# An antibody against the helical face of Cro

How does an antibody grip a surface where greasy side chains sit beside an aspartate, an asparagine and exposed backbone? It has to cover the hydrocarbon without leaving the polar groups buried and unpaired. That was the problem on this largely helical face of Cro, a modular protein from Xenorhabdus. Every structure and binding effect here came from computation, and none from measurement.

The target sequence: MTISDIVIAVVLEKGTNEKQCNKKVIDIAGSQAKLAQVLGCAQSLISAWLYGKKRVSVSRVPDIVVFSNGVVQTHELRPDLPTVF

The starting antibody Fv: VH: QVQLVQSGAEVKKPGSSVKVSCKASGGSSDNYIISWVRQAPGQGLEWMGGILMSLGAANYAQKFQGRVTITADESTSTAYMELSSLRSEDTAVYYCARIDLGGPPRFALRIWGQGTMVTVSS VL: DIQMTQSPSTLSASVGDRVTITCRASQSIYNRLAWYQQKPGKAPKLLIYKASNLESGVPSRFSGSGSGTEFTLTISSLQPDDFATYYCQQEFNARLTFGGGTKVEIK

Numbering runs sequentially along each chain, rather than by an antibody scheme. Binder residues are marked heavy or light, and all others belong to the target. Each mutant was built on, and compared with, the best design so far, which I call the template.

## Around Asn69

With heavy A57S and light L96Y in place, the binder was predicted to outperform the template, here the starting design. Heavy Ser57, in CDR-H2, kept the backbone hydrogen bond that alanine had made to Asn69. Light Tyr96, in CDR-L3, reached Val66, which leucine had not steadily touched, and heavy Leu52 gained packing on Ile28. The extra hydrophobic cover may have helped, though neither substitution was isolated. Both were carried forward.

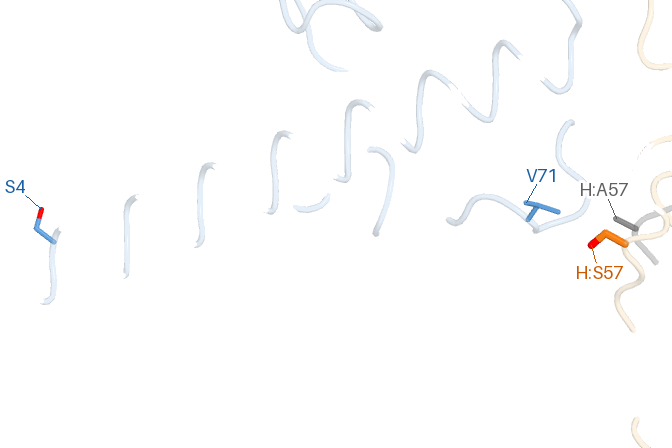
Heavy A57S with target Ser4 and Val71; in the close-ups, old side chains are gray, new ones orange and target residues blue. In every panel, a dashed line is a polar contact in that particular model; the text counts only contacts that most of the models share.

Once the binder acquired heavy G50E, I51K and G103K, the complex was expected to be far less stable, and no reliable pose emerged. Heavy Gly50 had hydrogen-bonded to Asn69 through its backbone, while heavy Ile51 had grazed Asn69 and heavy Gly103 had grazed Gln37 and Val38. Long, charged side chains may not have fitted there.

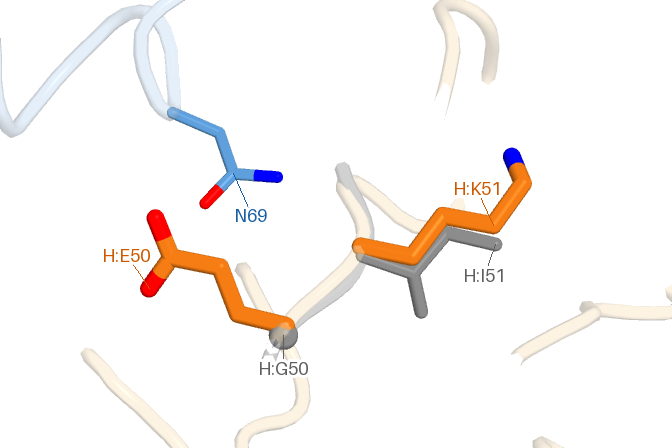
Heavy G50E and I51K laid onto the template's pose, beside target Asn69.

## The helices under CDR-H3 and the light chain

For binding, heavy G102D with P105V was predicted to be highly detrimental, and the mutant could not be placed with confidence. Heavy Gly102 had made a backbone hydrogen bond to Gln37, and heavy Pro105 had rested on Leu39. Glycine permits unusual backbone angles and proline restricts them, so replacing both plausibly reshaped CDR-H3.

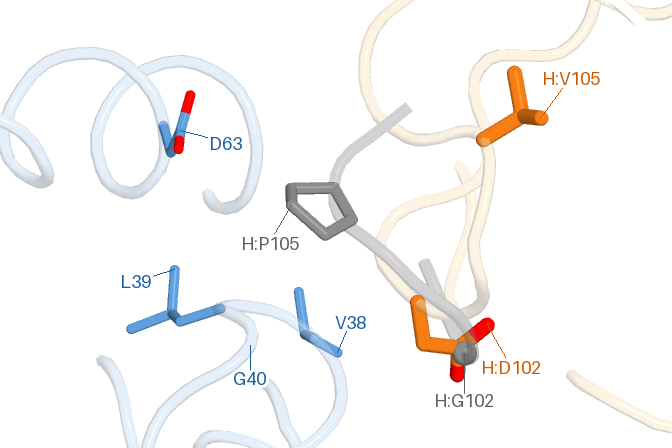
Heavy G102D and P105V laid onto the template's pose, with target Val38, Leu39, Gly40 and Asp63.

Carrying heavy I33Y with light R32D and N93R, the binder fell far below the template in the predictions, with no dependable pose. Light Arg32, in CDR-L1, had formed a salt bridge with Asp63, packed on Pro62 and hydrogen-bonded to the Ser59 backbone. An aspartate there would be expected to repel Asp63. Added bulk may also have mattered, since heavy Ile33 had lain against Asn69, and light Asn93 near Val65 and Val66.

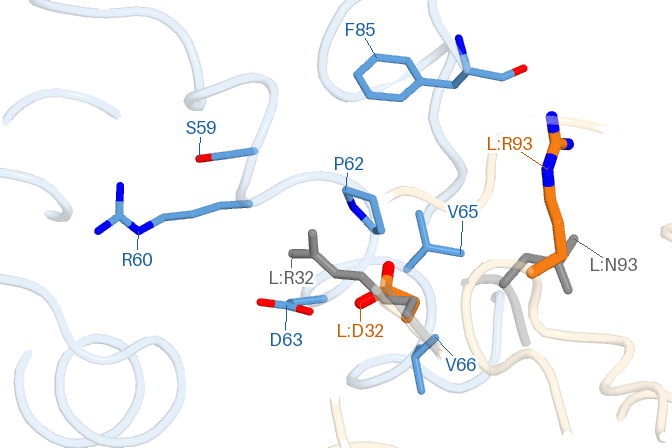
Light R32D and N93R laid onto the template's pose, with target Ser59, Pro62, Asp63, Val65 and Val66.

Given heavy G50L and F107L plus light Y96S, the modelled complex was much less stable, and its geometry uncertain. Heavy Phe107 had covered Val38, Asp63, Val66 and Phe67, and light Tyr96 had touched Val66. Both shrank, but this was also another mutant that put a side chain on heavy Gly50, where room beside Asn69 may have been scarce.

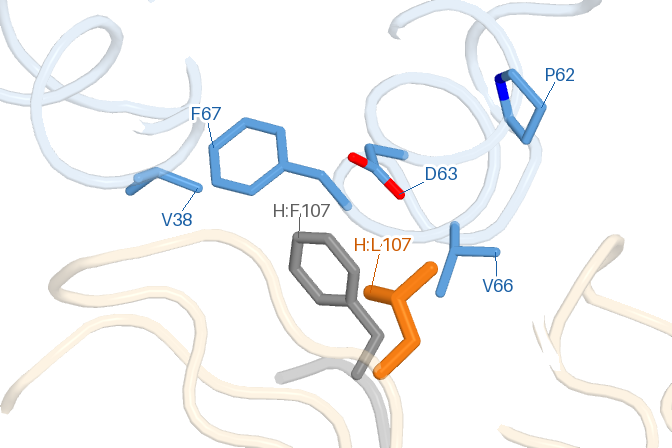
Heavy F107L laid onto the template's pose, with target Val38, Asp63, Val66 and Phe67.

Heavy L52F and L101P with light N93E were computed to be very harmful to binding, leaving no trustworthy pose. Heavy Leu52 had packed on Ile28 and Asn69, and heavy Leu101 on Phe67. A rigid ring might have crowded the former site and proline bent the latter loop, while light Glu93 brought charge near Val65 and Val66. The causes could not be separated.

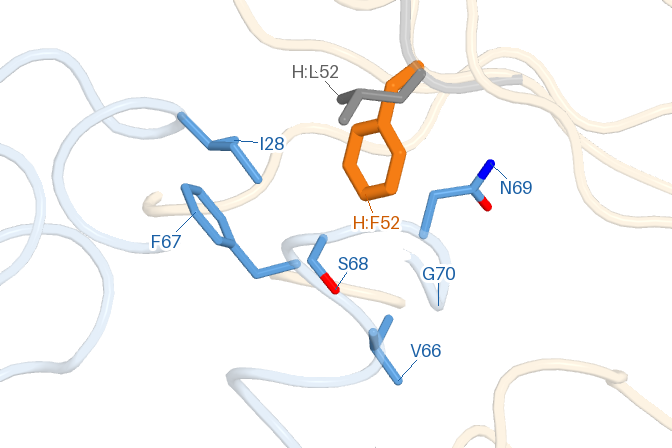
Heavy L52F laid onto the template's pose, with target Ile28, Phe67, Ser68 and Asn69.

## The Val38 and Phe67 patch

With heavy N31Y and F107G, the binder was predicted to beat the template. In CDR-H1, heavy Asn31 had only brushed Ile28, whereas tyrosine packed on Val38 and Phe67 and hydrogen-bonded to the Ala29 backbone. Heavy Gly107 surrendered the phenylalanine's broad packing, but heavy Leu101 now reached Val66 and heavy Pro105 reached Phe67.

Some contacts went: heavy Leu52 with Ile28, light Arg32 with Ser59, and light Tyr96 with Val66. Covering the hydrophobic patch from a new direction apparently outweighed them, and this mutant became the template.

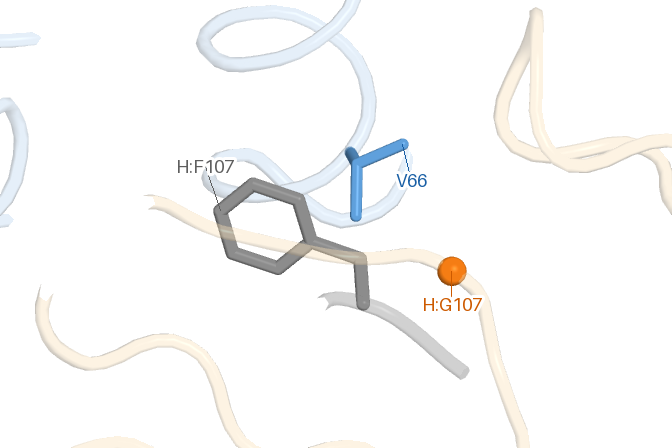
Heavy F107G near target Val66, with the earlier binder laid onto the new pose.

## Asp63, Pro62 and Phe85

After light Y30S and R32Y, the complex was expected to be far less stable. Light Tyr32 looked well connected, packing on Pro62 and Asp63 and hydrogen-bonding to Asp63 and the Ser59 backbone. Yet the salt bridge was gone, light Ser30 lacked the tyrosine's contact with Val58, and heavy Leu101 left Val66. The new neutral contacts seemingly could not repay those losses.

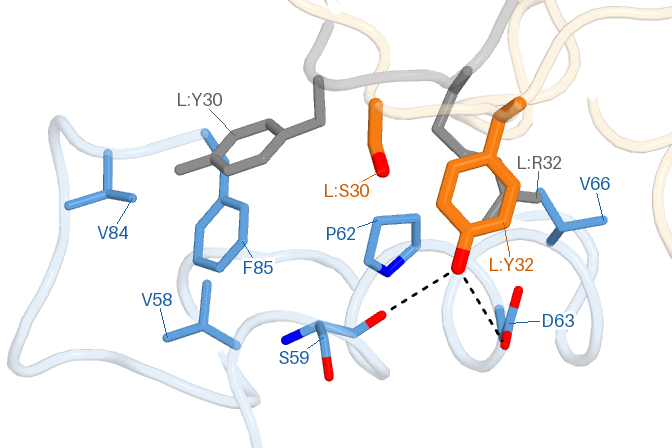
Light Y30S and R32Y with target Val58, Ser59, Pro62 and Asp63.

Light Y30D, R32T and F92W together were strongly detrimental to predicted binding. Again the Val58 contact and the Asp63 salt bridge disappeared, although light Thr32 still touched Pro62. In CDR-L3, light Trp92 kept the phenylalanine's packing on Pro62 and Phe85 but missed Thr74, and heavy Pro105 slipped off Val38 and Phe67. The losses shared with the previous mutant suggested that CDR-L1 needed its ring, its positive charge, or both.

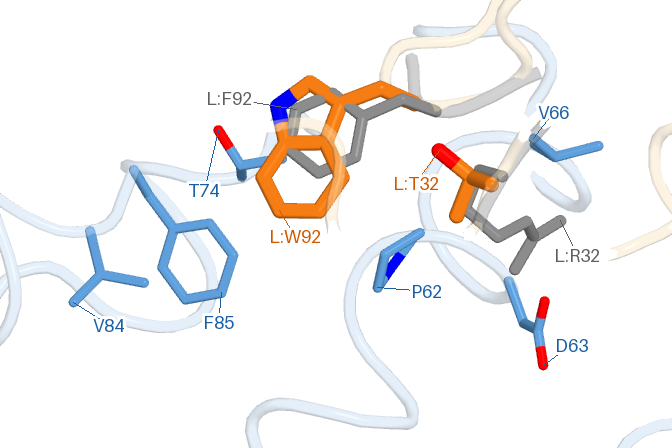
Light R32T and F92W with target Pro62, Asp63, Thr74 and Phe85.

## Both edges of the site

With heavy Y31N and R106G, the binder was computed to underperform the template by a wide margin. Heavy Asn31 hydrogen-bonded to the Ile28 backbone instead of Ala29, but no longer covered Val38 and Phe67. Heavy position 106 made little contact before or after, yet heavy Leu101 lost Val66, and heavy Pro105 lost Val38 and Leu39. Either the missing ring or a looser CDR-H3 could have been responsible.

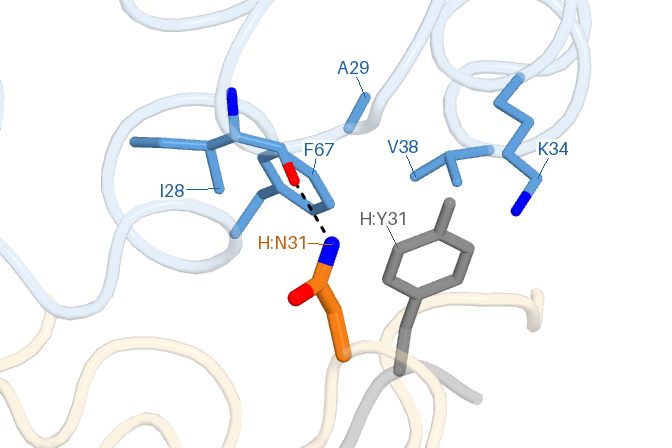
Heavy Y31N with target Ile28, Ala29, Val38 and Phe67.

When the binder took on heavy A58P with light E91D and F92E, predicted stability dropped sharply. Heavy position 58 and light position 91 stayed marginal, near Asn69 and Val66 respectively. The visible change was that light Glu92 abandoned Pro62, Thr74 and Phe85, a mostly nonpolar surface that offers a carboxylate little.

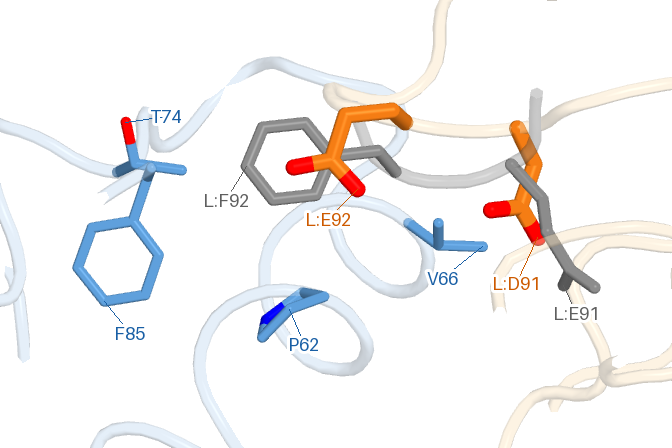
Light E91D and F92E with target Pro62, Val66, Thr74 and Phe85.

Heavy Y31F with A58Y was roughly neutral for predicted binding, so the template stayed. Heavy Phe31 lost the hydrogen bond to Ala29 but packed on Ala29, Lys34, Val38 and Phe67. Heavy Tyr58, like alanine, scarcely met Asn69. I inferred that the ring at heavy position 31 mattered more than its hydroxyl.

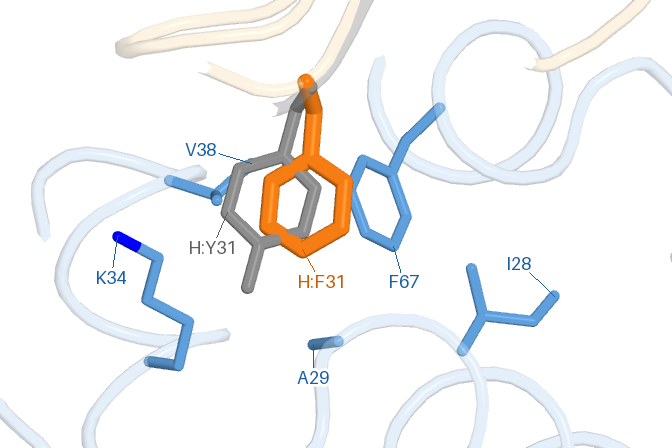
Heavy Y31F with target Ala29, Lys34, Val38 and Phe67.

## The CDR-H3 tip and CDR-L3

With heavy P105V and light Y96F, the modelled binder fell short of the template. Heavy Val105 held Val38 and Asp63 but lost the proline's contacts with Leu39 and Phe67. Light Phe96 packed on Val66, which the tyrosine by then only skimmed, but that apparently did not compensate.

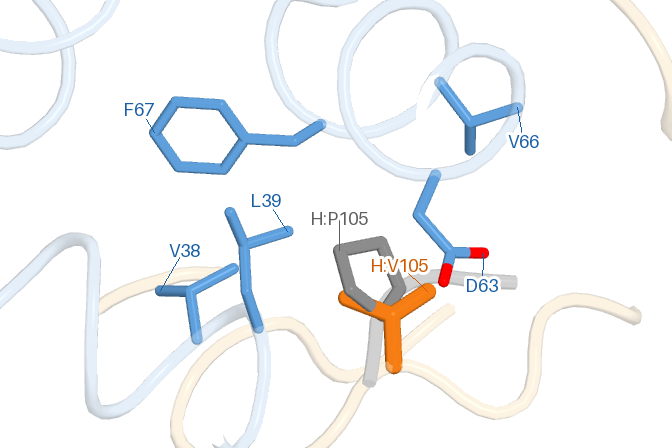
Heavy P105V with target Val38, Leu39, Asp63 and Phe67.

On gaining heavy P104G and G107S, the complex was predicted to be much less stable. Both positions had been only loosely engaged, and both gained contacts: heavy Gly104 made a backbone-to-backbone hydrogen bond with Gln37, and heavy Ser107 packed on Val66. However, heavy Leu101 lost Val66 and heavy Pro105 lost Phe67. A shifted loop may have traded away more valuable packing.

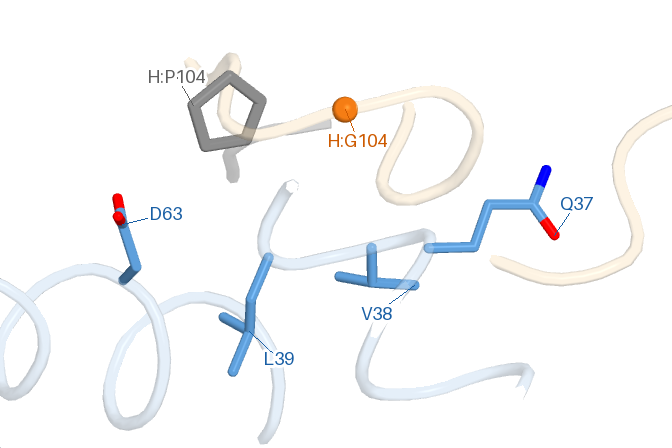
Heavy P104G with target Gln37, Val38, Leu39 and Asp63.

Light F92D with N93Q was computed to be severely detrimental, and gave no credible pose. Light Asn93 had hardly touched Val65, so the likelier cause was once more an acid replacing the ring that had covered Pro62, Thr74 and Phe85.

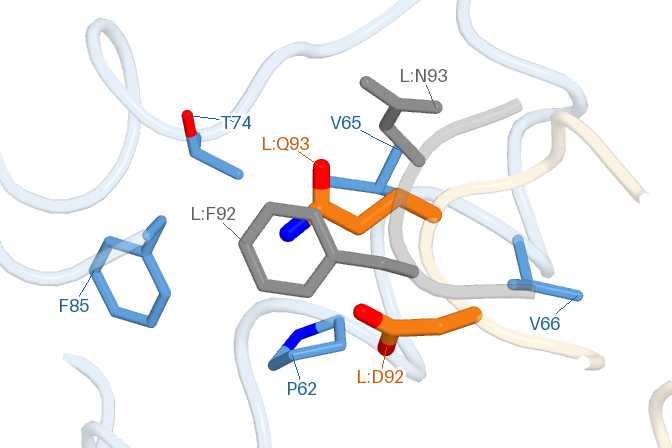
Light F92D and N93Q laid onto the template's pose, with target Pro62, Val65, Thr74 and Phe85.

With heavy L55H, G103Y and P104M, the binder was predicted to surpass the template. Heavy His55 packed on Ile28, which leucine had by then only grazed. The backbone hydrogen bond with Val38 passed from heavy Gly103 to heavy Met104, which also took over Leu39 from heavy Pro105. Heavy Tyr103 itself made little contact. Methionine offers a backbone NH that proline lacks and a hydrophobic side chain that glycine lacks, which may have suited this spot. The credit could not be divided, and all three were kept.

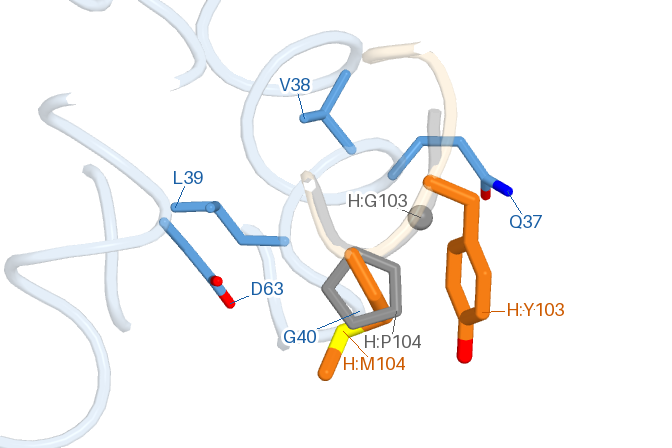
Heavy G103Y and P104M with target Gln37, Val38, Leu39 and Gly40.

With heavy Y103I and light F92I added, the complex was expected to be less stable. Heavy position 103 stayed peripheral, near Gln37 and Val38. Light Ile92 lost Pro62 and Thr74 and barely reached Phe85, suggesting that hydrophobicity without a ring's breadth was insufficient.

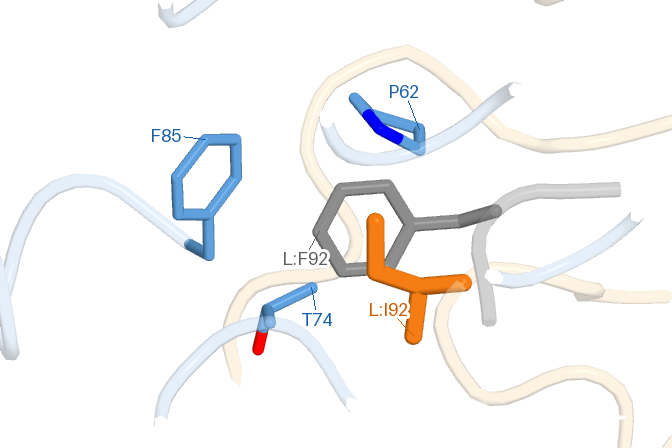
Light F92I with target Pro62, Thr74 and Phe85.

## What this face of Cro asks for

The best design carried heavy N31Y, L55H, A57S, G103Y, P104M and F107G, plus light L96Y. It was predicted to bind far better than the start, with a confidently modelled interface.

Its sequence: VH: QVQLVQSGAEVKKPGSSVKVSCKASGGSSDYYIISWVRQAPGQGLEWMGGILMSHGSANYAQKFQGRVTITADESTSTAYMELSSLRSEDTAVYYCARIDLGYMPRGALRIWGQGTMVTVSS VL: DIQMTQSPSTLSASVGDRVTITCRASQSIYNRLAWYQQKPGKAPKLLIYKASNLESGVPSRFSGSGSGTEFTLTISSLQPDDFATYYCQQEFNARYTFGGGTKVEIK

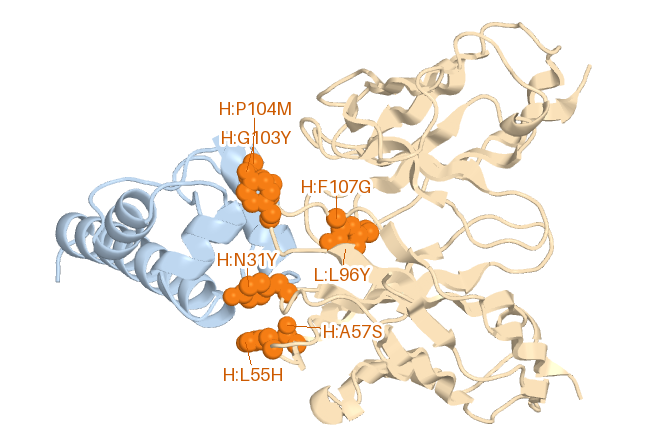
The final complex, with the target pale blue, the binder pale orange and side chains that differ from the start as orange spheres.

Most of these lessons came from combined substitutions, so they remain inferences. The predictions favored broad hydrophobic cover of Val38, Leu39, Val66 and Phe67, supplied by an aromatic ring at heavy position 31 and by heavy Leu101, Met104 and Pro105. On the other side, they favored light Phe92 over Pro62, Thr74 and Phe85, light Tyr30 on Val58, and positive charge facing Asp63, from light Arg32 and Lys50. Asn69 was held by backbone hydrogen bonds from heavy Gly50 and Ser57, with heavy His55 on nearby Ile28.

They disfavored acids at light positions 32 and 92, bulk at heavy position 50, loss of the rings at light position 30 or heavy position 31, and CDR-H3 changes that bought a new contact at the cost of packing on Val66 and Phe67.